Engineer: The target is the C-terminal cupin domain of a type II phosphomannose isomerase from the DPANN group.

Target sequence: MKKKVVNKPWGFEEQFTLNEISSVKILYVKPGRKLSLQKHKNRSEFWKVLESVKVWIGNKKIEAIKGDEFMIKKGQLHRLEGLKKTGSVLEISFGKFDENDIERIEDDYGRVK

Starting minibinder sequence: QSLKFNKEWKRKLAAMNDAELDREADAIALSPFRKVKNPEDLAGEFGMTDAELRADIAEAVLAVLRVLREEGRRQ

In silico complex, binder last:
């Protein structure tokens, strides 16, 4: 099994499967770091929490623990945020990745257009 | 760089045989389908049945679990 490690300003991803229909990754979020607050019209996502993280979905902010599961619907705002320790989630996404489909509302790293 | 993370989960996976690991992957792959209002809507946009998409997801998750099991057995 080949995996690809991709570094991000907020942590890193282990990318296992990336295809036209779905992707499977593990995301690692460093303490206090936030992914962009974003939404996308043509993809939905499932998160299974592996190590505690703060989860933002729609208007809810939840300090999630190991085993918690979330479905992010198409068009729904979402973000992960690191707590005291590095958090992690298993992410399964449904739909083709398209950078033009992503709307970033907030981003600590200068990627909002 | 991930070796120090998810140690409890890796330890649990390291104790699993292949049949147990397959069942774990199937359970994880099923979870998204339980969380949507109409499970058929999740796979249907891709011209697939839910069973077909779930099987593809389970295979991908199994590949993840095999990597993590091996990491746990080497710790």
């Amino acid at each position: 099994m080949k995996k690809k490690v991709v570094n991000k300003p907020w942590g890193f991803e282990e990318q296992f499967t990336l295809n036209e229909i779905s992707s499977v990754k593990i995301l690692y979020v460093k303490p206090g770091r936030k992914l962009s607050l974003q939404k996308h019209k043509n993809r939905s996502e499932f998160w299974k929490v592996l190590e505690s993280v703060k989860v933002w979905i729609g208007n809810k902010k939840i300090e999630a623990i190991k085993g918690d599961e979330f479905m992010i619907k198409k068009g729904q705002l979402h973000r992960l945020e690191g707590l005291k320790k590095t958090g992690s989630v298993l992410e399964i996404s449904f739909g083709k990745f398209d950078e033009n489909d992503i709307e970033r509302i907030e981003d600590d790293y200068g990627r909002v257009k | 760089q991930s070796l120090k993370f998810n140690k409890e989960w890796k330890r649990k996976l390291a104790a699993m045989n292949d049949a147990e690991l397959d069942r774990e992957a199937d359970a994880i792959a099923l979870s998204p389908f339980r969380k949507v209002k109409n499970p058929e809507d999740l796979a249907g946009e891709f011209g697939m049945t839910d069973a077909e998409l779930r099987a593809d997801i389970a295979e991908a998750v199994l590949a993840v679990l095999r990597v993590l099991r091996e990491e746990g057995r080497r710790q």

Analyst: All structures and binding outcomes here are computational estimates, and none has been measured.

Engineer: I'm worried Q1Y+S2L+K35Y+M48I might wreck binding. Should I be?

Analyst: Yes, binding is predicted to worsen. The binder's Q1 and S2 hydrogen-bond to the target's N7 and E14, and their replacements lose those bonds while staying against target F12. Binder Y35 gains a hydrogen bond to target E69 but lets go of F70, and position 48 only grazes the target either way. The lost polar contacts may matter, but no single substitution can be blamed.

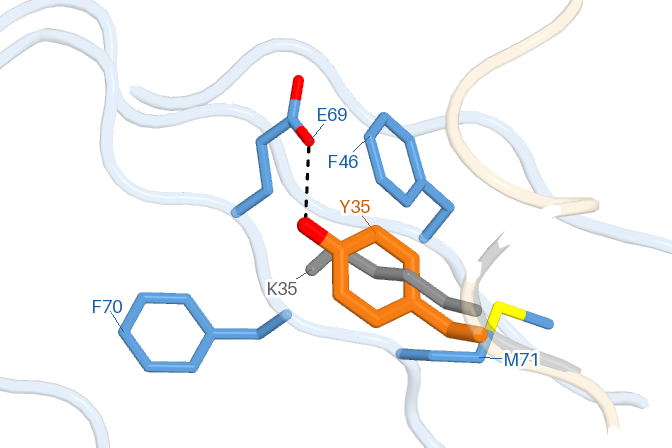
K35Y beside target F46, E69, F70 and M71, with the old side chain gray, the new one orange and target residues blue. In every panel, a dashed line is a polar contact in that particular model; the discussion ignores those that don't recur across predictions.

Engineer: If the binder carried I28L, would its binding get stronger?

Analyst: No, it is predicted to weaken. In binder helix 2, leucine rests on the target's K48 and L90, which isoleucine only brushes. However, the binder's K35 and L53 lose contact with target F70 and F94, so the different branching may unsettle packing elsewhere.

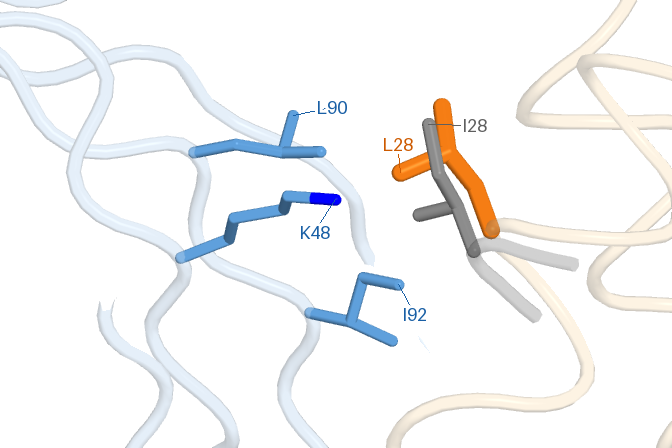
I28L with target K48, L90 and I92.

Engineer: Is Q1W+S2Y+L53F+E71Y predicted to strengthen or weaken binding?

Analyst: To weaken it greatly. Binder W1 reaches target V5 but loses the bond to N7, while Y2 gives up target F12, Y28 and the hydrogen bond to E14. In binder helix 4, F53 adds contact with target I21, and Y71 trades a salt bridge with target K3 for a hydrogen bond. Together, the aromatics seem a poor exchange for those polar pairings.

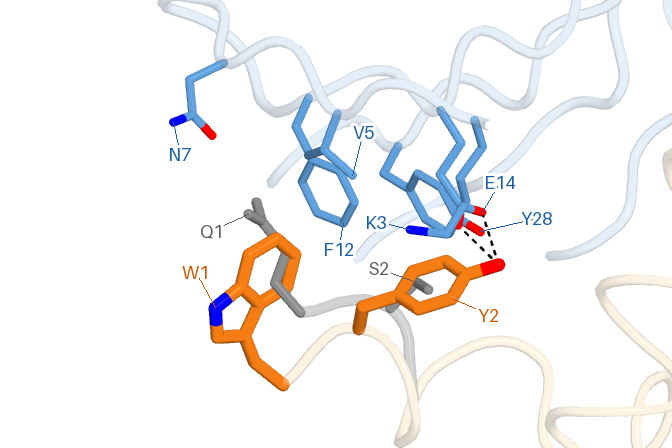
S2Y and Q1W with target K3, V5, N7, F12, E14 and Y28.

Engineer: Should I worry that P32I might wreck binding?

Analyst: Yes, the predicted loss is large. The binder's P32, in helix 2, sits against the target's F46 and F94. Isoleucine touches both too, but binder L42 and L53 come away from F94, and Q1 loses its bond to target N7. Proline's compact ring probably lets its neighbours gather around this aromatic patch.

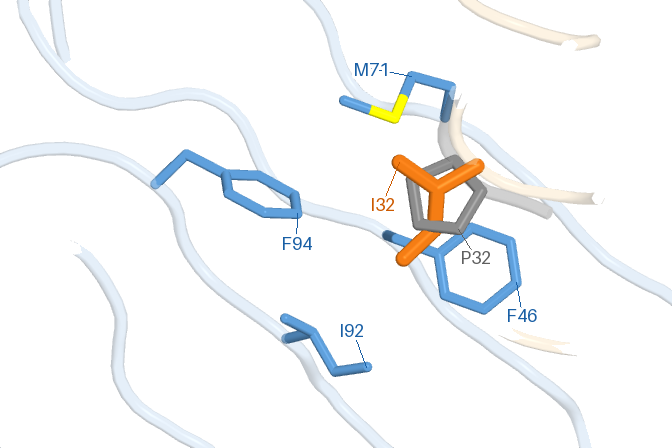
P32I with target F46, M71, I92 and F94.

Engineer: Would the binder hold the target more tightly with L42F?

Analyst: No, predicted binding weakens instead. In binder helix 3, phenylalanine keeps leucine's contact with target F94 and adds M71, while binder K35 slips off target F70. A ring looks reasonable for this hydrophobic spot, and the contacts don't readily explain the decline.

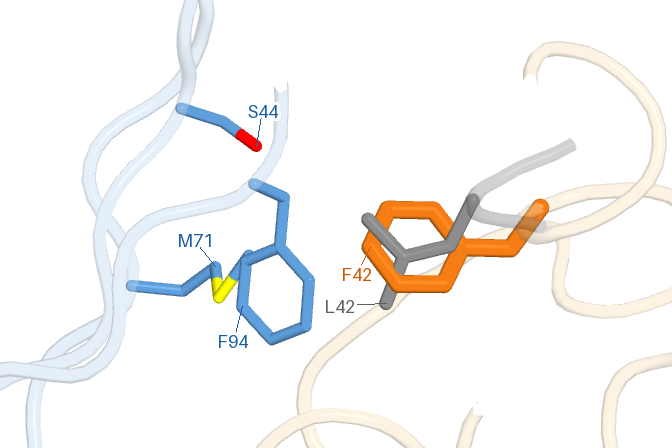
L42F with target S44, M71 and F94.

Engineer: Which way is S2Y+L42Y+F46S+E71Q predicted to move binding?

Analyst: Sharply down, and the mutant has no reliable modelled placement on the target. The original binder residues supply S2's hydrogen bond to target E14, E71's salt bridge to target K3, and the packing of L42 and F46 against target F94. Disturbing so many sites together may be too much, though there are no new contacts to interpret.

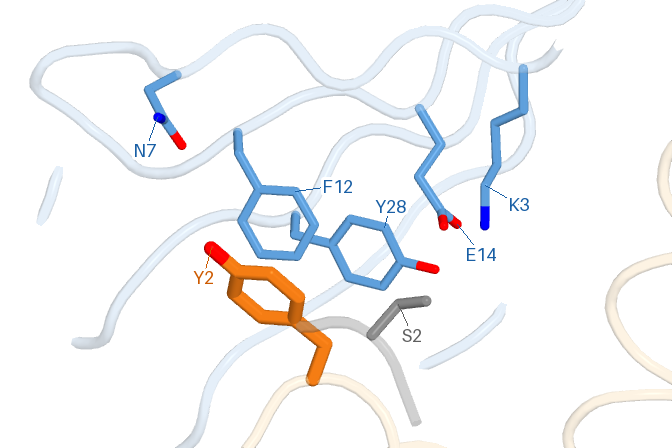
S2Y with target K3, N7, F12, E14 and Y28.

Engineer: I'm concerned that F46R in the binder could ruin binding. Could it?

Analyst: No, it seems to leave predicted binding alone. This helix 3 phenylalanine lies against the target's I21, F94 and G95. Arginine keeps only I21, and binder E45 loses its salt bridge to target K74. Binder M48 settles against I21, perhaps compensating. The ring appears dispensable, but with no gain, the starting sequence remains the best design so far.

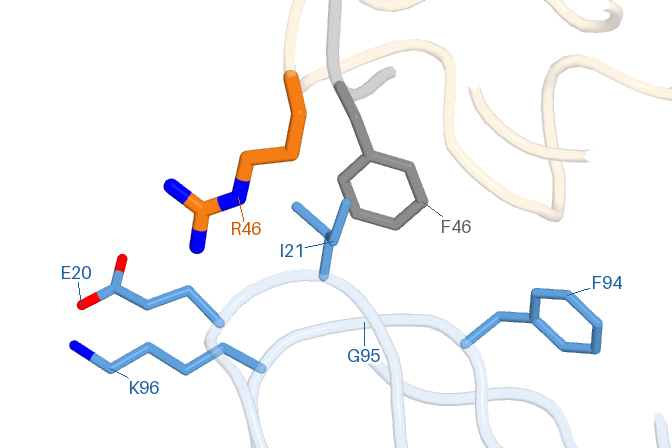
Binder F46R with target E20, I21, F94, G95 and K96.

Engineer: If the binder carried L42A, would binding improve?

Analyst: No, it is predicted to get much weaker, and the complex can no longer be modelled with confidence. Alanine is probably too short to cover target F94 as leucine does. Since this is a lone substitution, it suggests that binder position 42 needs hydrophobic bulk.

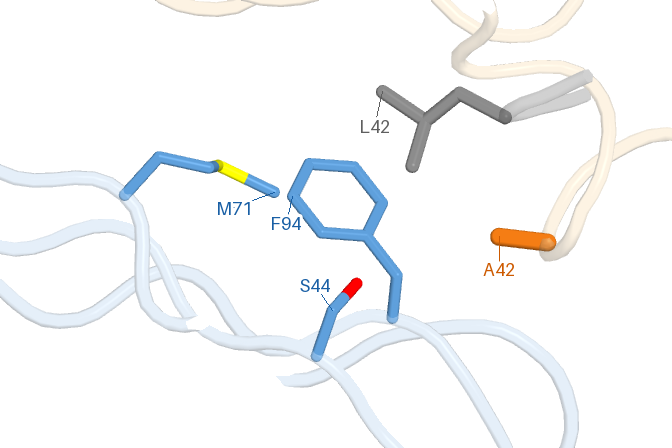
L42A laid onto the earlier design's pose, with target S44, M71 and F94.

Engineer: Is R34E expected to strengthen or weaken binding?

Analyst: Neither; predicted binding stays about the same, and it isn't kept. The binder's R34, in helix 2, forms a salt bridge with target E69, whereas glutamate finds no lasting partner. That bridge apparently contributes little. Binder K35 also leaves target F70 here, as with F46R, so that loss alone is a poor explanation for other mutants' declines.

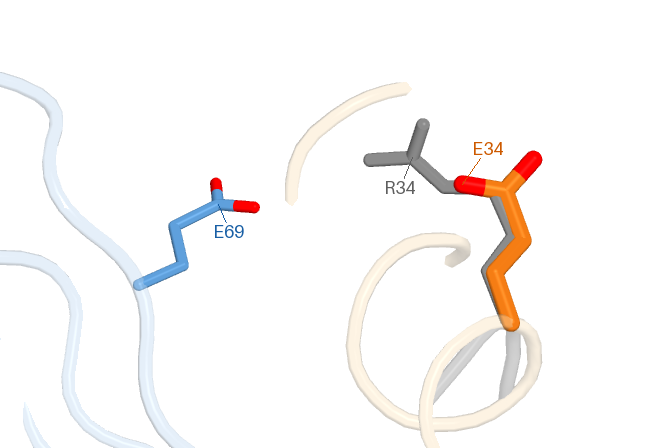
R34E with target E69.

Engineer: Is there reason to fear that E71D would spoil binding?

Analyst: Yes, binding is predicted to worsen. The binder's E71 forms a salt bridge with target K3, despite lying near the like-charged E14. Aspartate keeps the charge but is one carbon shorter and makes no stable contact. Binder Q1 also loses target N7 and F12. Reach seems to matter here as well as charge.

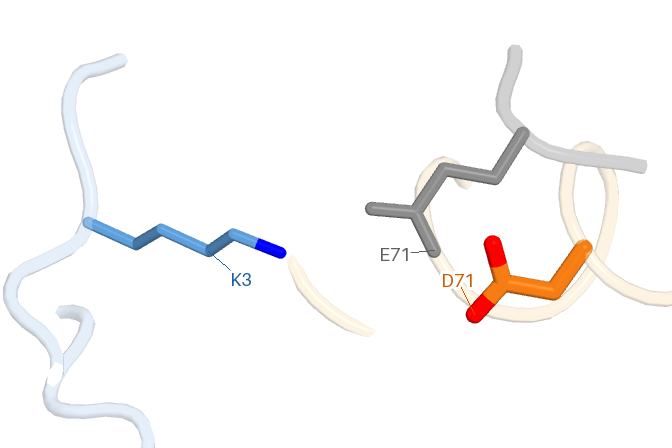
E71D with target K3.

Engineer: Would V64K make binding stronger?

Analyst: No, it would be far weaker, by prediction. The binder's V64, in helix 4, rests on target F16. Lysine keeps that contact, adds target I26 and forms a salt bridge with E14, but it approaches the positive K3, and binder Q1 detaches from target N7 and F12. Repulsion and the cost of putting a charge against hydrophobic residues plausibly outweigh the new bridge.

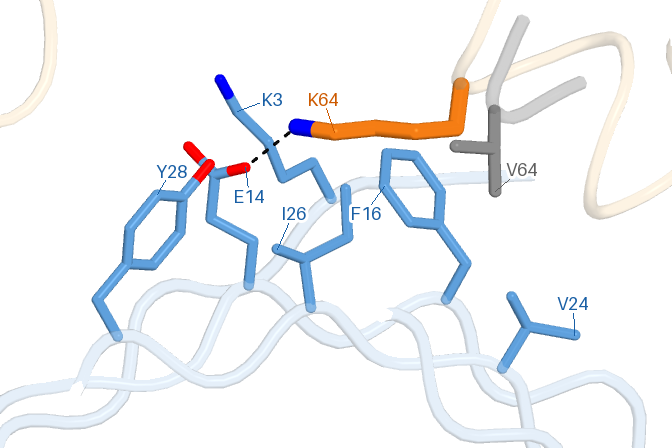
V64K with target K3, E14, F16, V24, I26 and Y28.

Engineer: Does A60Q strengthen or weaken predicted binding?

Analyst: It is predicted to strengthen it. Alanine at this helix 4 position touches only target T17. Glutamine keeps that contact, extends to V24 and hydrogen-bonds to T17 and S22. Its long, neutral side chain seems well suited to reaching polar partners that a methyl group leaves unused. This mutant becomes the best design so far.

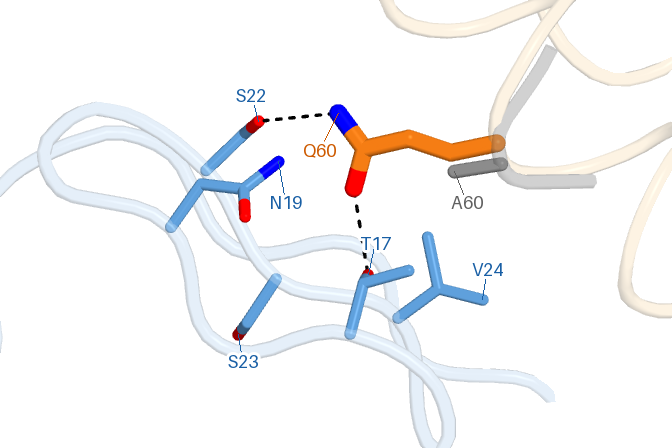
A60Q with target T17, N19, S22, S23 and V24.

Engineer: I'm worried that adding A63G might wreck binding. Should I be?

Analyst: No, it is predicted to enhance it. The binder's A63 sits against target M1, which glycine hardly reaches, and binder D56 gains a hydrogen bond to target S22. Glycine usually destabilizes helices, but removing the methyl may let helix 4 settle differently. The best design so far now carries A60Q+A63G.

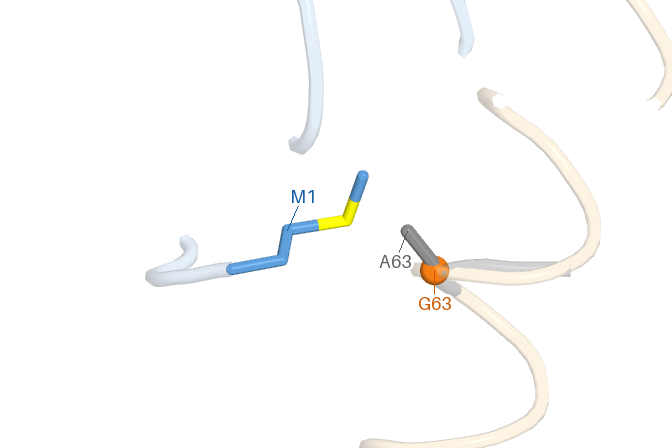
A63G with target M1.

Engineer: If that design also carried S2P+F5Y+S31A+L42F, would binding get stronger?

Analyst: Yes, it is predicted to get stronger, and all four are carried forward. Binder P2 gives up serine's hydrogen bonds and its contact with target Y28, but lies against V5, F12 and E14. Y5 keeps phenylalanine's contacts with target F12, Y28 and T86. A31 stays on target F46 without serine's bond to E69. F42 covers target M71 and F94, whereas leucine in the preceding design touches only M71.

None can take the credit alone. L42F by itself is unfavorable in the starting design, so either its effect depends on context or the others offset it. Position 2's hydrogen bonds are evidently not essential in this combination.

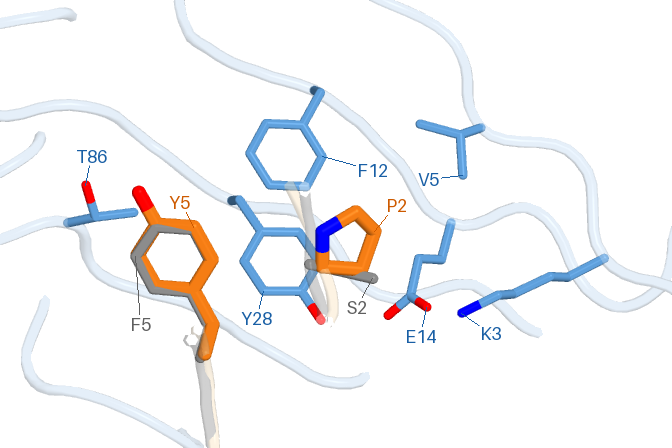
S2P and F5Y with target K3, V5, F12, E14, Y28 and T86.

Engineer: Is F42W predicted to strengthen or weaken binding from there?

Analyst: To weaken it. Tryptophan keeps the target's M71 and F94 and adds a hydrogen bond to S44, but the binder's F46 and L53 both lose F94. The larger ring may crowd its neighbours, suggesting an upper limit on size here.

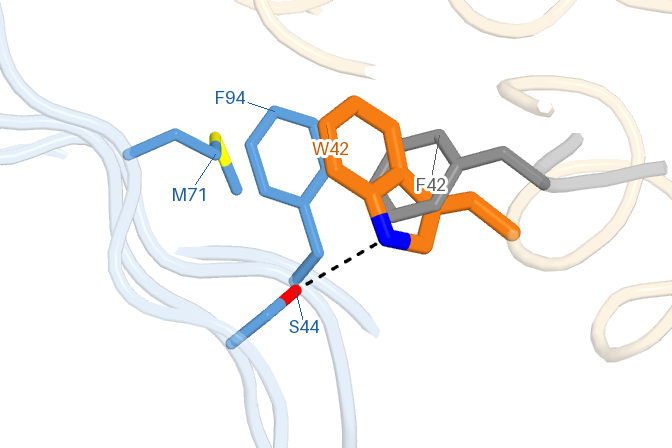
F42W with target S44, M71 and F94.

Engineer: Should I be worried about W9Y+F42Q+E45D+M48K?

Analyst: Yes, predicted binding falls steeply against the best design so far. Binder Y9 still touches target L50, D45 keeps the salt bridge to K74, and K48 gains packing against I21. Q42, however, abandons target M71 and F94, and binder K35 loses its bond to the target's E69 backbone. Losing the hydrophobic residue at 42 is a likely cause, consistent with L42A, though this mutant doesn't isolate it.

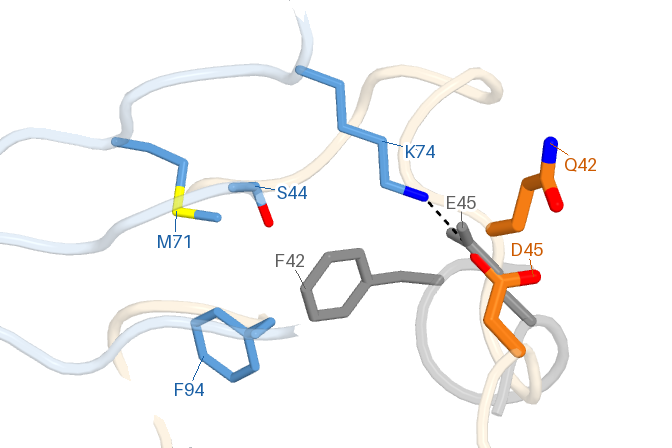
F42Q and E45D with target S44, M71, K74 and F94.

Engineer: With I57V, would binding get stronger?

Analyst: No, it is predicted to stay about the same. In binder helix 4, valine touches the target's I92 and F94 just as isoleucine does, so the extra carbon appears unnecessary. The substitution isn't kept.

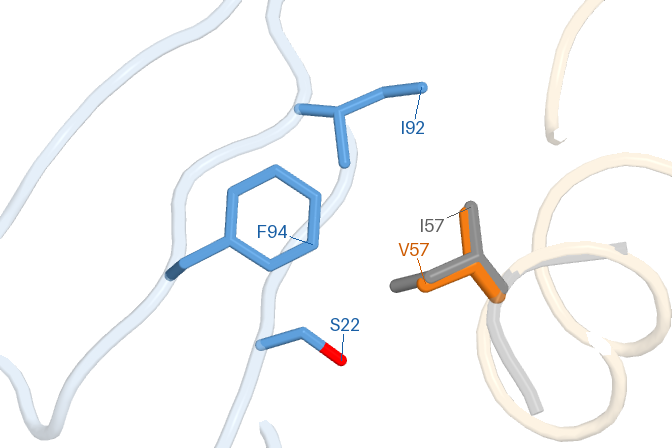
I57V with target S22, I92 and F94.

Engineer: Which design comes out best overall?

Analyst: The one carrying S2P+F5Y+S31A+L42F+A60Q+A63G. Its interface is modelled with confidence, and its predicted binding is far better than the starting design's.

Final sequence: QPLKYNKEWKRKLAAMNDAELDREADAIALAPFRKVKNPEDFAGEFGMTDAELRADIAEQVLGVLRVLREEGRRQ

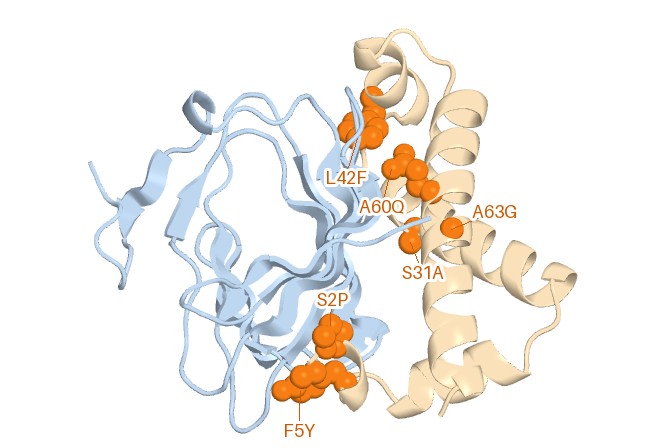
The final complex, with the target pale blue, the binder pale orange and side chains that differ from the start as orange spheres.

Engineer: What does this target want from a binder?

Analyst: The predictions favor well-fitted hydrophobic cover over the target's F46, M71 and F94. That means proline at binder position 32, leucine or phenylalanine at 42 depending on context, and isoleucine or valine at 57. Along helix 4, they favor glutamine at 60 for hydrogen bonds around target T17 and S22, glycine at 63, valine over lysine at 64 against target F16, and glutamate at 71 to reach target K3.

Near the binder's N-terminus, P2 and Y5 cover target F12, though their benefit is predicted only as part of a group. Binder N6 hydrogen-bonds to target Y28 and S88 in both the starting and final models, but its importance is untested. Binder positions 34 and 46 each tolerate a drastic substitution.

The predictions argue against a tiny, oversized or probably polar side chain at 42, leucine at 28, isoleucine at 32, a positive charge at 64 and a shorter acid at 71. They also give little reward for a new contact that comes at the expense of packing elsewhere.